The target is the ribonuclease VapC from Halobacteriales: MLFLDTSAILAYKRDESDAVSYLDDNEPWFTSTICIYEFVNGAMWRDDISAHVARQSIGGVRSIDLSETVAMEAARIQNELRHGGDEMSVRDLLIAATARSTGAELVVADEDFETEYLTDLMTVTNLRN

The starting binder is a nanobody, numbered sequentially along its chain: QVQLQESGGGLVQPGGSLRLSCAASGSISSIKFEGWYRQVPGKERELVATIYDDGDTNFADSARGRFTISRGNAKNTVYLQMNNLKPEDTAVYYCWSLAQNDPPRLTWGQGTQVTVSS

The two are predicted to dock like this:
């Protein structure tokens, strides 16, 4: 059971062999509503399609909302990281914190996704490593 | 929060049937997704079936056509009907749910043993 970053969803849709193999072996698939926005907005702009059509193209991926408890936890983590000089992007941290709350494995396909600060807190896989 | 309890496991002969039940309690109105995993000793857990909040279902290839997943009328119980059981279906079966609480939470049951033996 996997929690997919937008980069992993895109890698799967591009038929990248590592992403297809890993995702097909580990159903069901979840994502953040943040990732739904990113995918849908990107597809609407690139492909000149409606939001509804874009969303249905990844209907196999089910979304989890950002909660207030998760947002507060993310804020505490960021505060600690800032004191260490290790601040994450707000987007990455909110997605990771949502995935962590579910207990599902976070899957990313992005070299720039900072995963090293997360390995003590959750299961995370970066397909670009 | 949500708590899950499985029942209906046991010993059955090949070709037999079992019906597993997963009773949910607590914040059950927040449950979005439910399903079953199984674990064969010495192997990783594998998906058996999923039921989504819109009623869609998904099955592992090994279960498709033999197993069905459904919700009870009160929506506090999920059933796995297993027909034409084979020795390779021997495993511990776990129900799971993902609730859209604050925070969102994945919950597992304690597991129920299914043994298919000639």
């Amino acid at each position: 059971m996997l929690f997919l970053d937008t980069s992993a969803i895109l890698a799967y849709k591009r038929d990248e062999s590592d992403a297809v193999s890993y995702l097909d072996d580990n159903e069901p698939w979840f994502t953040s509503t943040i990732c739904i926005y990113e995918f849908v907005n990107g597809a609407m702009w690139r492909d000149d399609i409606s939001a509804h059509v874009a969303r249905q193209s990844i209907g196999g991926v089910r979304s989890i909302d950002l909660s207030e408890t998760v947002a507060m936890e993310a804020a505490r983590i960021q505060n600690e990281l800032r004191h260490g000089g290790d601040e994450m992007s707000v987007r990455d941290l909110l997605i990771a914190a949502t995935a962590r709350s579910t207990g599902a494995e976070l899957v990313v396909a992005d070299e720039d996704f900072e995963t090293e600060y997360l390995t003590d807190l959750m299961t995370v896989t970066n397909l670009r490593n | 929060q949500v708590q899950l309890q499985e029942s209906g496991g046991g010993l059955v002969q090949p070709g037999g049937s079992l019906r597993l039940s997963c009773a949910a309690s607590g914040s059950i109105s927040s449950i979005k997704f439910e399903g079953w995993y199984r674990q064969v000793p010495g192997k990783e857990r594998e998906l058996v079936a999923t039921i989504y909040d819109d009623g869609d279902t998904n099955f592992a290839d090994s279960a498709r056509g033999r197993f069905t997943i459904s919700r009870g009328n009160a929506k506090n119980t999920v059933y796995l009907q297993m027909n034409n059981l084979k020795p390779e279906d021997t495993a511990v079966y776990y129900c799971w749910s993902l609730a859209q609480n604050d925070p969102p939470r994945l919950t597992w049951g304690q597991g129920t043993q299914v043994t298919v033996s000639s």

The site spans the target's strand residues Met1, Phe30 and Arg62 to Ile64, loop residues including Glu27, Pro28, Asp65 and Ser67, and helix residues including Thr69, Ser101 and Thr102. All structures and binding effects here are computed, not measured, and may be mistaken. Each round alters the best design so far, called the parent. Substituted residues always belong to the binder.

What comes of Leu106 to Ile, where CDR3 rests on the target's Met1? The predicted effect is neutral, so leucine stays. Isoleucine keeps Met1 and adds packing and a backbone hydrogen bond with the target's Thr102, but these bring no clear gain.

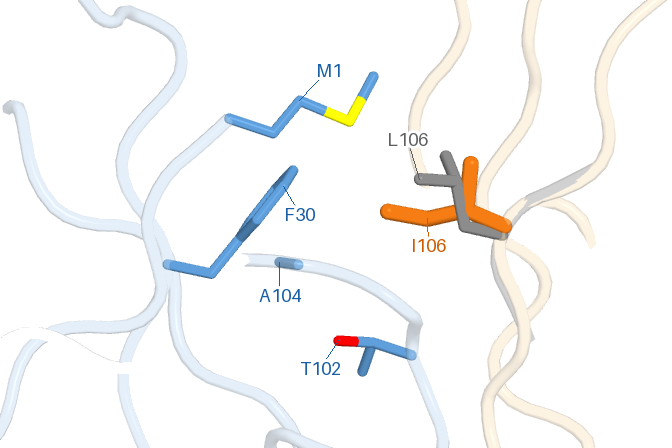
Leu106 to Ile near the target's Met1 and Thr102, with the old side chain gray, the new one orange and target residues blue. Here and below, any dashes link polar atoms that lie close in one sampled model; only those that persist from model to model count as bonds in the text.

How does Phe33 to His fare, in CDR1 against the target's Phe30 and Arg62? The predicted effect is positive, and histidine joins the parent. It touches the same residues, so contacts do not explain the gain, though a smaller, more polar ring may suit this partly charged patch.

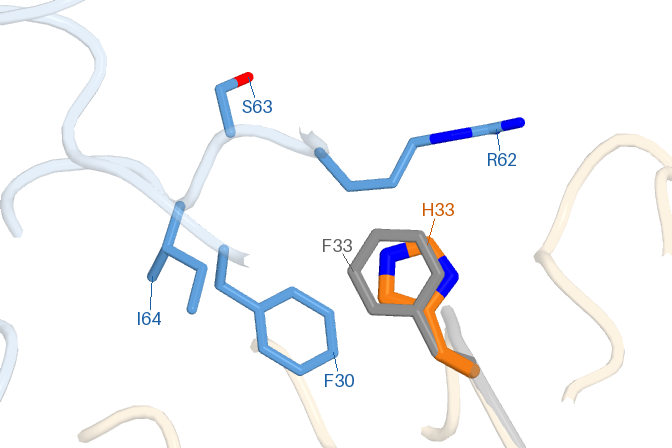
Phe33 to His beside the target's Phe30 and Arg62.

CDR3's Leu98 sits among the target's Phe30, Ile64 and Thr102; what follows from Leu98 to Phe? Here the predicted effect is negative. The ring keeps only Ile64, and the binder's Gln100 loses its hydrogen bond to the target's Asp65 backbone. This hydrophobic spot probably selects for shape.

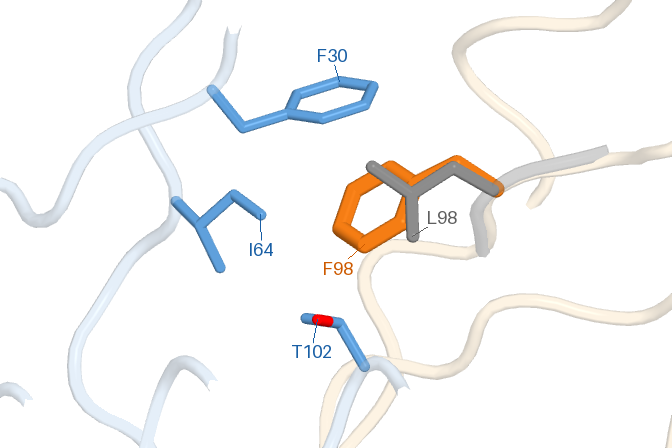
Leu98 to Phe among the target's Phe30, Ile64 and Thr102.

What about Tyr52 to Glu, Asn58 to Lys and Gln100 to Ser together? In CDR2, Tyr52 lies against the target's Pro28 and Arg62, and Asn58 hydrogen-bonds to Glu27; Gln100 touches Ile64 and the Asp65 backbone. The predicted effect is strongly negative, and no reliable complex emerges. Lost aromatic packing may contribute, but the substitutions cannot be separated.

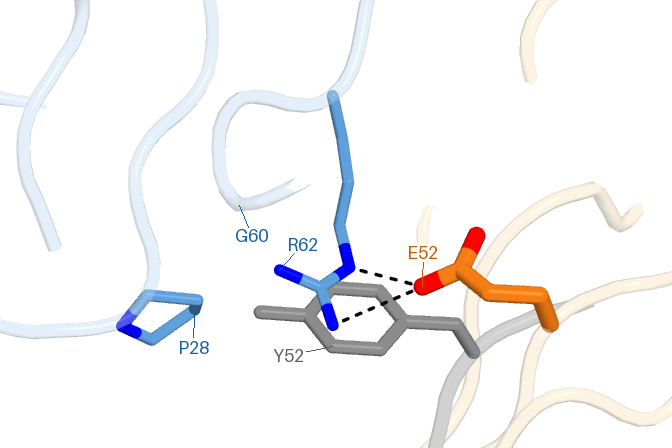
Tyr52 to Glu near the target's Pro28 and Arg62.

CDR2's Asp54 forms a salt bridge with the target's Arg62, so what does Asp54 to Thr do? Its predicted effect is negative. Threonine only grazes Arg62, and the binder's Asp53 loses its own bridge to that arginine. The acidic side chains seem to hold it cooperatively.

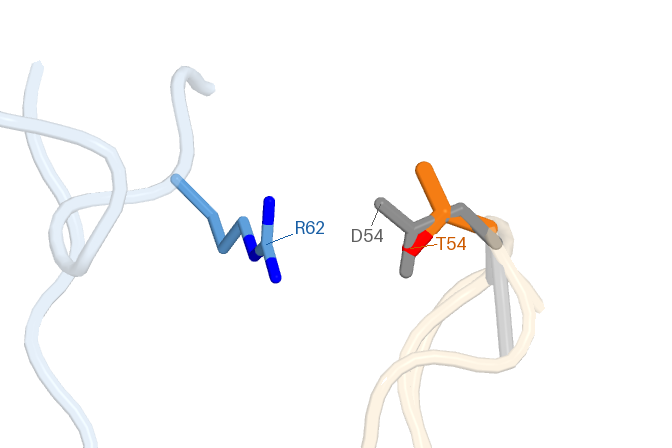
Asp54 to Thr beside the target's Arg62.

And Asp54 to Asn with Arg105 to Ile and Leu106 to Gly? Asp54 pairs with the target's Arg62, CDR3's Arg105 brushes Ser101 and Thr102, and Leu106 touches Met1 and bonds backbone to backbone with Thr102. The round has a strongly negative predicted effect and yields no dependable placement. Removing both a charge and a hydrophobic anchor may be responsible.

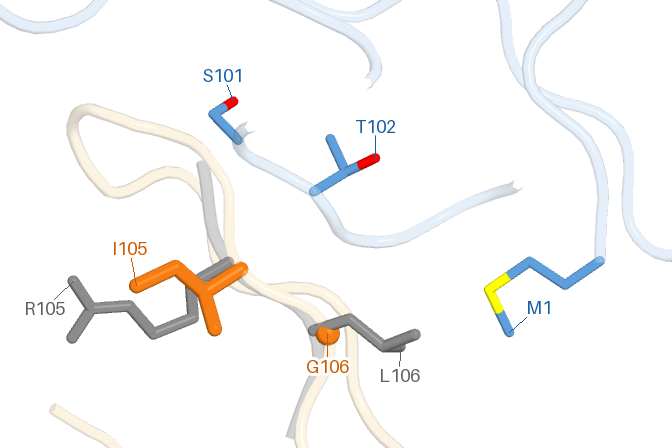
Leu106 to Gly and Arg105 to Ile, overlaid on the parent's pose near the target's Met1, Ser101 and Thr102.

Where do Thr50 to Ser, Asp54 to Ser and Leu98 to Ile lead? CDR2's Thr50 skims the target's Pro28, Asp54 bridges to Arg62, and Leu98 meets Phe30, Ile64 and Thr102. The predicted effect is negative and large. Ser50 still skims Pro28, Ser54 offers Arg62 only a hydrogen bond, and Ile98 retains just Phe30. The last two changes plausibly share the blame.

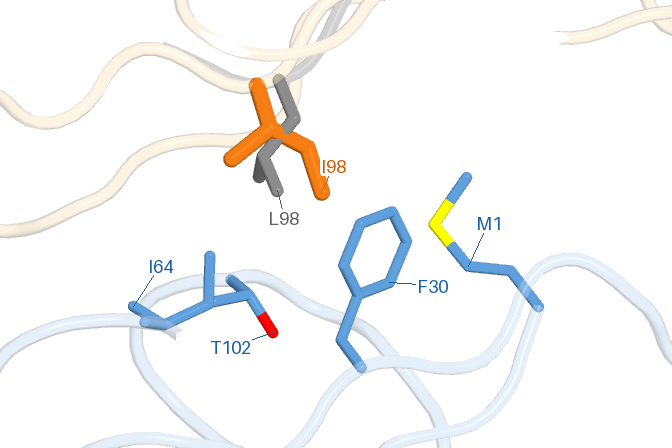
Leu98 to Ile near the target's Phe30, Ile64 and Thr102.

What happens with Leu98 to Tyr, Arg105 to Gly and Leu106 to Phe? The leucines cover the target's patch of Met1, Phe30, Ile64 and Thr102, while Arg105 hardly engages. Together they have a strongly negative predicted effect, leaving the binding position uncertain. Two rings may crowd the patch, and glycine may loosen the loop.

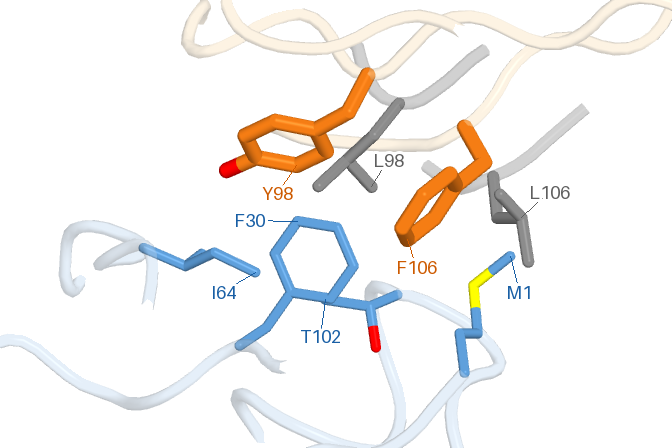
Leu106 to Phe and Leu98 to Tyr near the target's Met1, Phe30, Ile64 and Thr102.

How does Asn58 to Phe turn out, where asparagine hydrogen-bonds to the target's Glu27? The predicted effect comes out negative. Phenylalanine leans on Glu27 instead, and its rigid ring apparently gains too little to repay the lost bond.

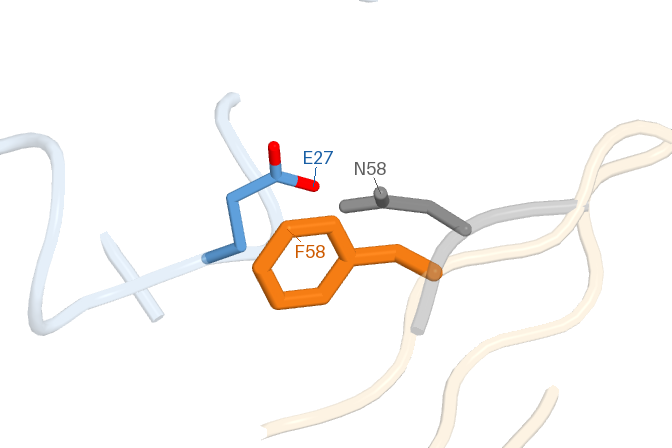
Asn58 to Phe beside the target's Glu27.

Gln100 touches the target's Ile64 and bonds to the Asp65 backbone; what of Gln100 to Val? This single substitution has a strongly negative predicted effect, with no trustworthy complex. A short, branched, nonpolar side chain may fit this polar edge badly or distort CDR3.

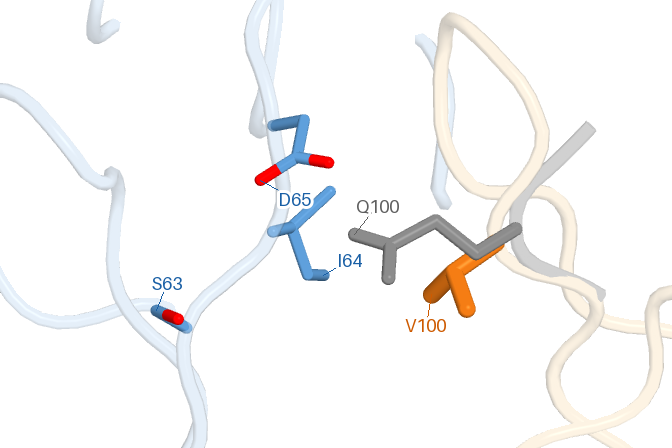
Gln100 to Val, overlaid on the parent's pose near the target's Ile64 and Asp65.

What results from Asp56 to Tyr, Pro103 to Leu and Pro104 to Thr? CDR2's Asp56 bridges to the target's Arg62, while in CDR3 Pro103 rests on Thr69 and Pro104 meets Ile64 and Ser101. The predicted effect is sharply negative, and the binder finds no convincing position. The prolines probably stiffen the loop, though the lost charge could matter too.

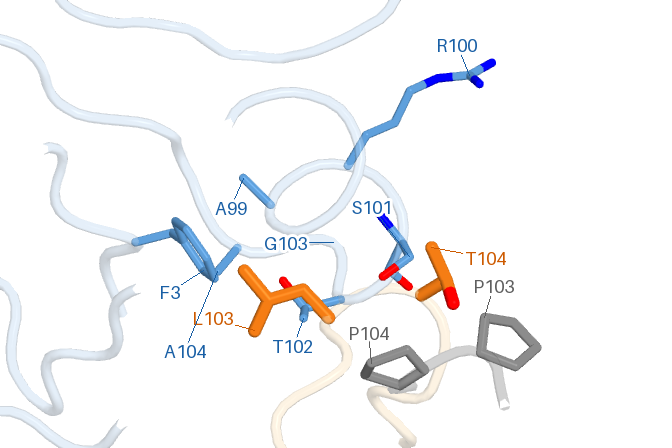
Pro103 to Leu and Pro104 to Thr, overlaid on the parent's pose near the target's Ser101 and Thr102.

What does Trp96 to Asn bring, where CDR3's tryptophan spans the target's Met1, Pro28 and Phe30? It brings a negative predicted effect. Asparagine scarcely reaches Met1, the binder's His33 shifts from Arg62 toward Pro28, and framework Tyr37 loses its hydrogen bonds to the Met1 and Glu27 backbones. The broad ring likely both covers this surface and positions its neighbors.

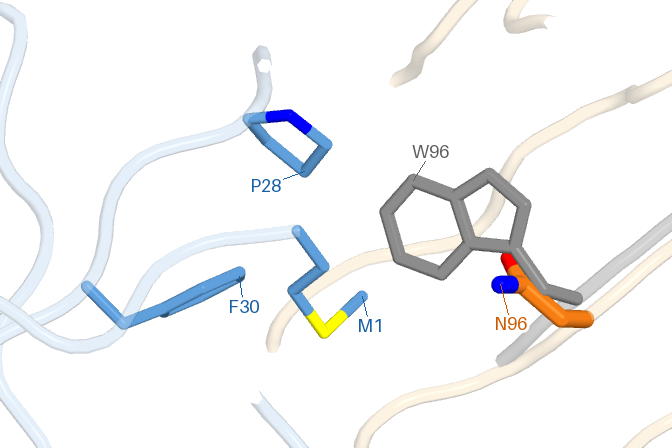
Trp96 to Asn near the target's Met1, Pro28 and Phe30.

How about Asp56 to Trp, Leu98 to Gly and Gln100 to Arg? The old residues engage, respectively, the target's Arg62, the patch around Phe30, and Ile64 and Asp65. The predicted effect is negative, and the binder docks differently. Trp56 lies on Phe30 and Arg62, Gly98 makes no lasting contact, and Arg100 forms salt bridges with Asp24 and Glu27. These new contacts seemingly cannot replace the old arrangement.

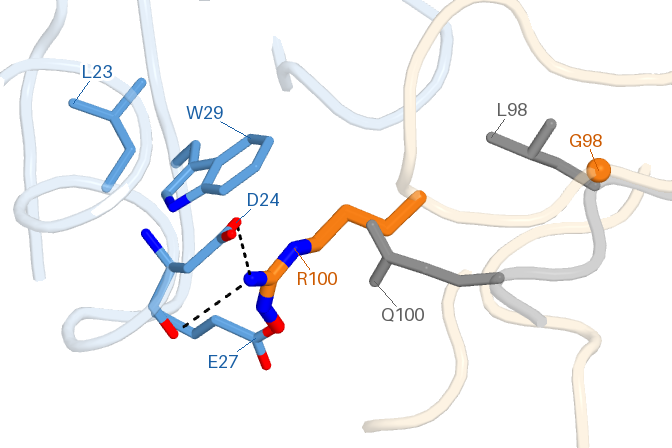
Gln100 to Arg and Leu98 to Gly, with the old binder overlaid on the new pose near the target's Asp24, Glu27 and Trp29.

What does Leu106 to Ile do in the parent carrying His33, where leucine touches the target's Met1 and bonds to the Thr102 backbone? This time the predicted effect is positive, and isoleucine is kept. It preserves both contacts and packs against Thr102, which the binder's Leu98 gives up. Given its earlier neutrality, the benefit may depend on the surrounding residues.

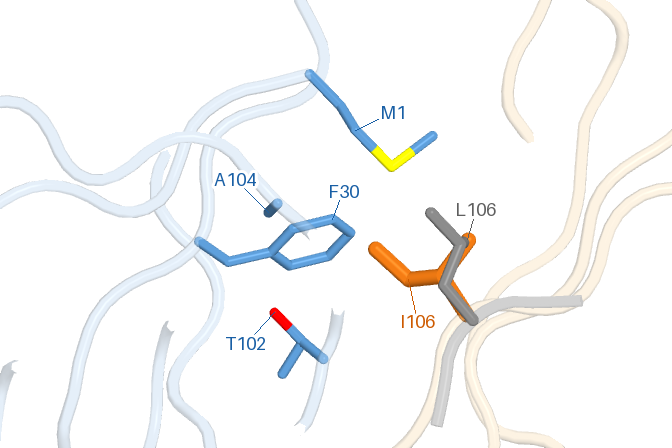
Leu106 to Ile near the target's Met1, Phe30 and Thr102.

And Asn58 to Leu, Gln100 to Glu and Arg105 to Val? Asn58 bonds to the target's Glu27, Gln100 now touches only Ile64, and Arg105 brushes Ser101 and Thr102. The predicted effect is positive, and all three pass into the parent. Leu58 packs against both Glu27 and Pro28, the other two keep their predecessors' contacts, and the binder's His33 leaves Arg62. Leucine may fit where phenylalanine did not, but no single substitution can be credited.

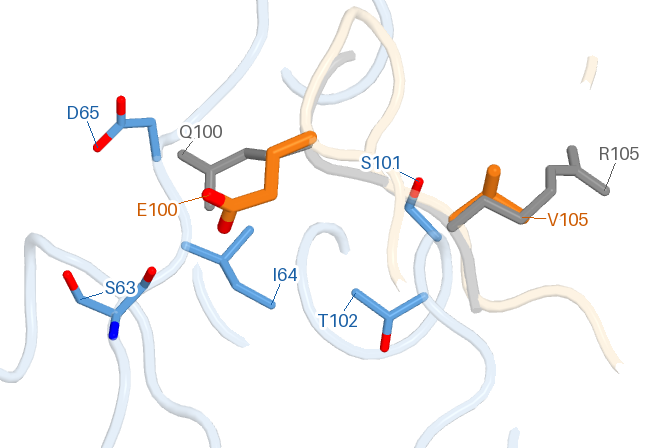
Gln100 to Glu and Arg105 to Val near the target's Ile64, Ser101 and Thr102.

CDR3's Asp102 hydrogen-bonds to the target's Ser67 and Thr69, including the Thr69 backbone; what follows from Asp102 to Lys? A strongly negative effect is predicted, with no credible docking. Aspartate probably caps the start of this target helix by accepting hydrogen bonds, which lysine's side chain cannot do.

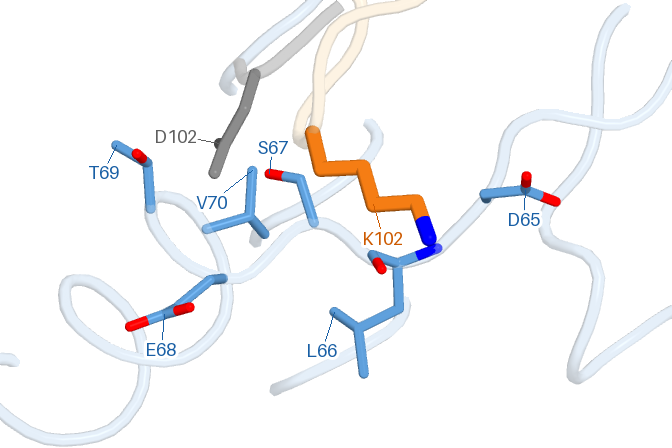
Asp102 to Lys, overlaid on the parent's pose near the target's Ser67 and Thr69.

The best design carries His33, Leu58, Glu100, Val105 and Ile106, and is predicted to bind far better than the start, with a confidently modelled interface: QVQLQESGGGLVQPGGSLRLSCAASGSISSIKHEGWYRQVPGKERELVATIYDDGDTLFADSARGRFTISRGNAKNTVYLQMNNLKPEDTAVYYCWSLAENDPPVITWGQGTQVTVSS

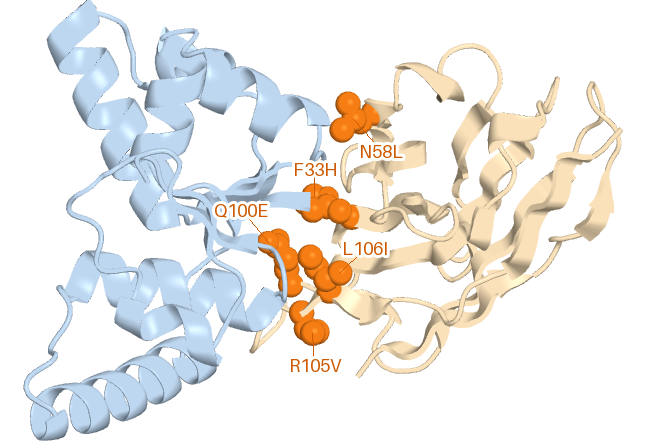
The final complex, with the target pale blue, the binder pale orange and side chains differing from the start as orange spheres.

The predictions favor a binder that covers the target's Met1, Pro28, Phe30, Ile64 and Thr102 with a broad ring at 96, leucine at 98 and isoleucine at 106. They favor aspartates at 53, 54 and 56 around the target's Arg62, and another at 102 against Ser67 and Thr69. Histidine is preferred to phenylalanine at 33, and a long polar side chain suits 100. Leu58 and Val105 are supported only in combination with Glu100, while the case for keeping Tyr52, Asp56 and the two prolines also rests on grouped substitutions. The predictions argue against aromatic rings at 58 or 98, valine at 100, a small polar residue at 96, and removing or reversing the charge at 54 or 102.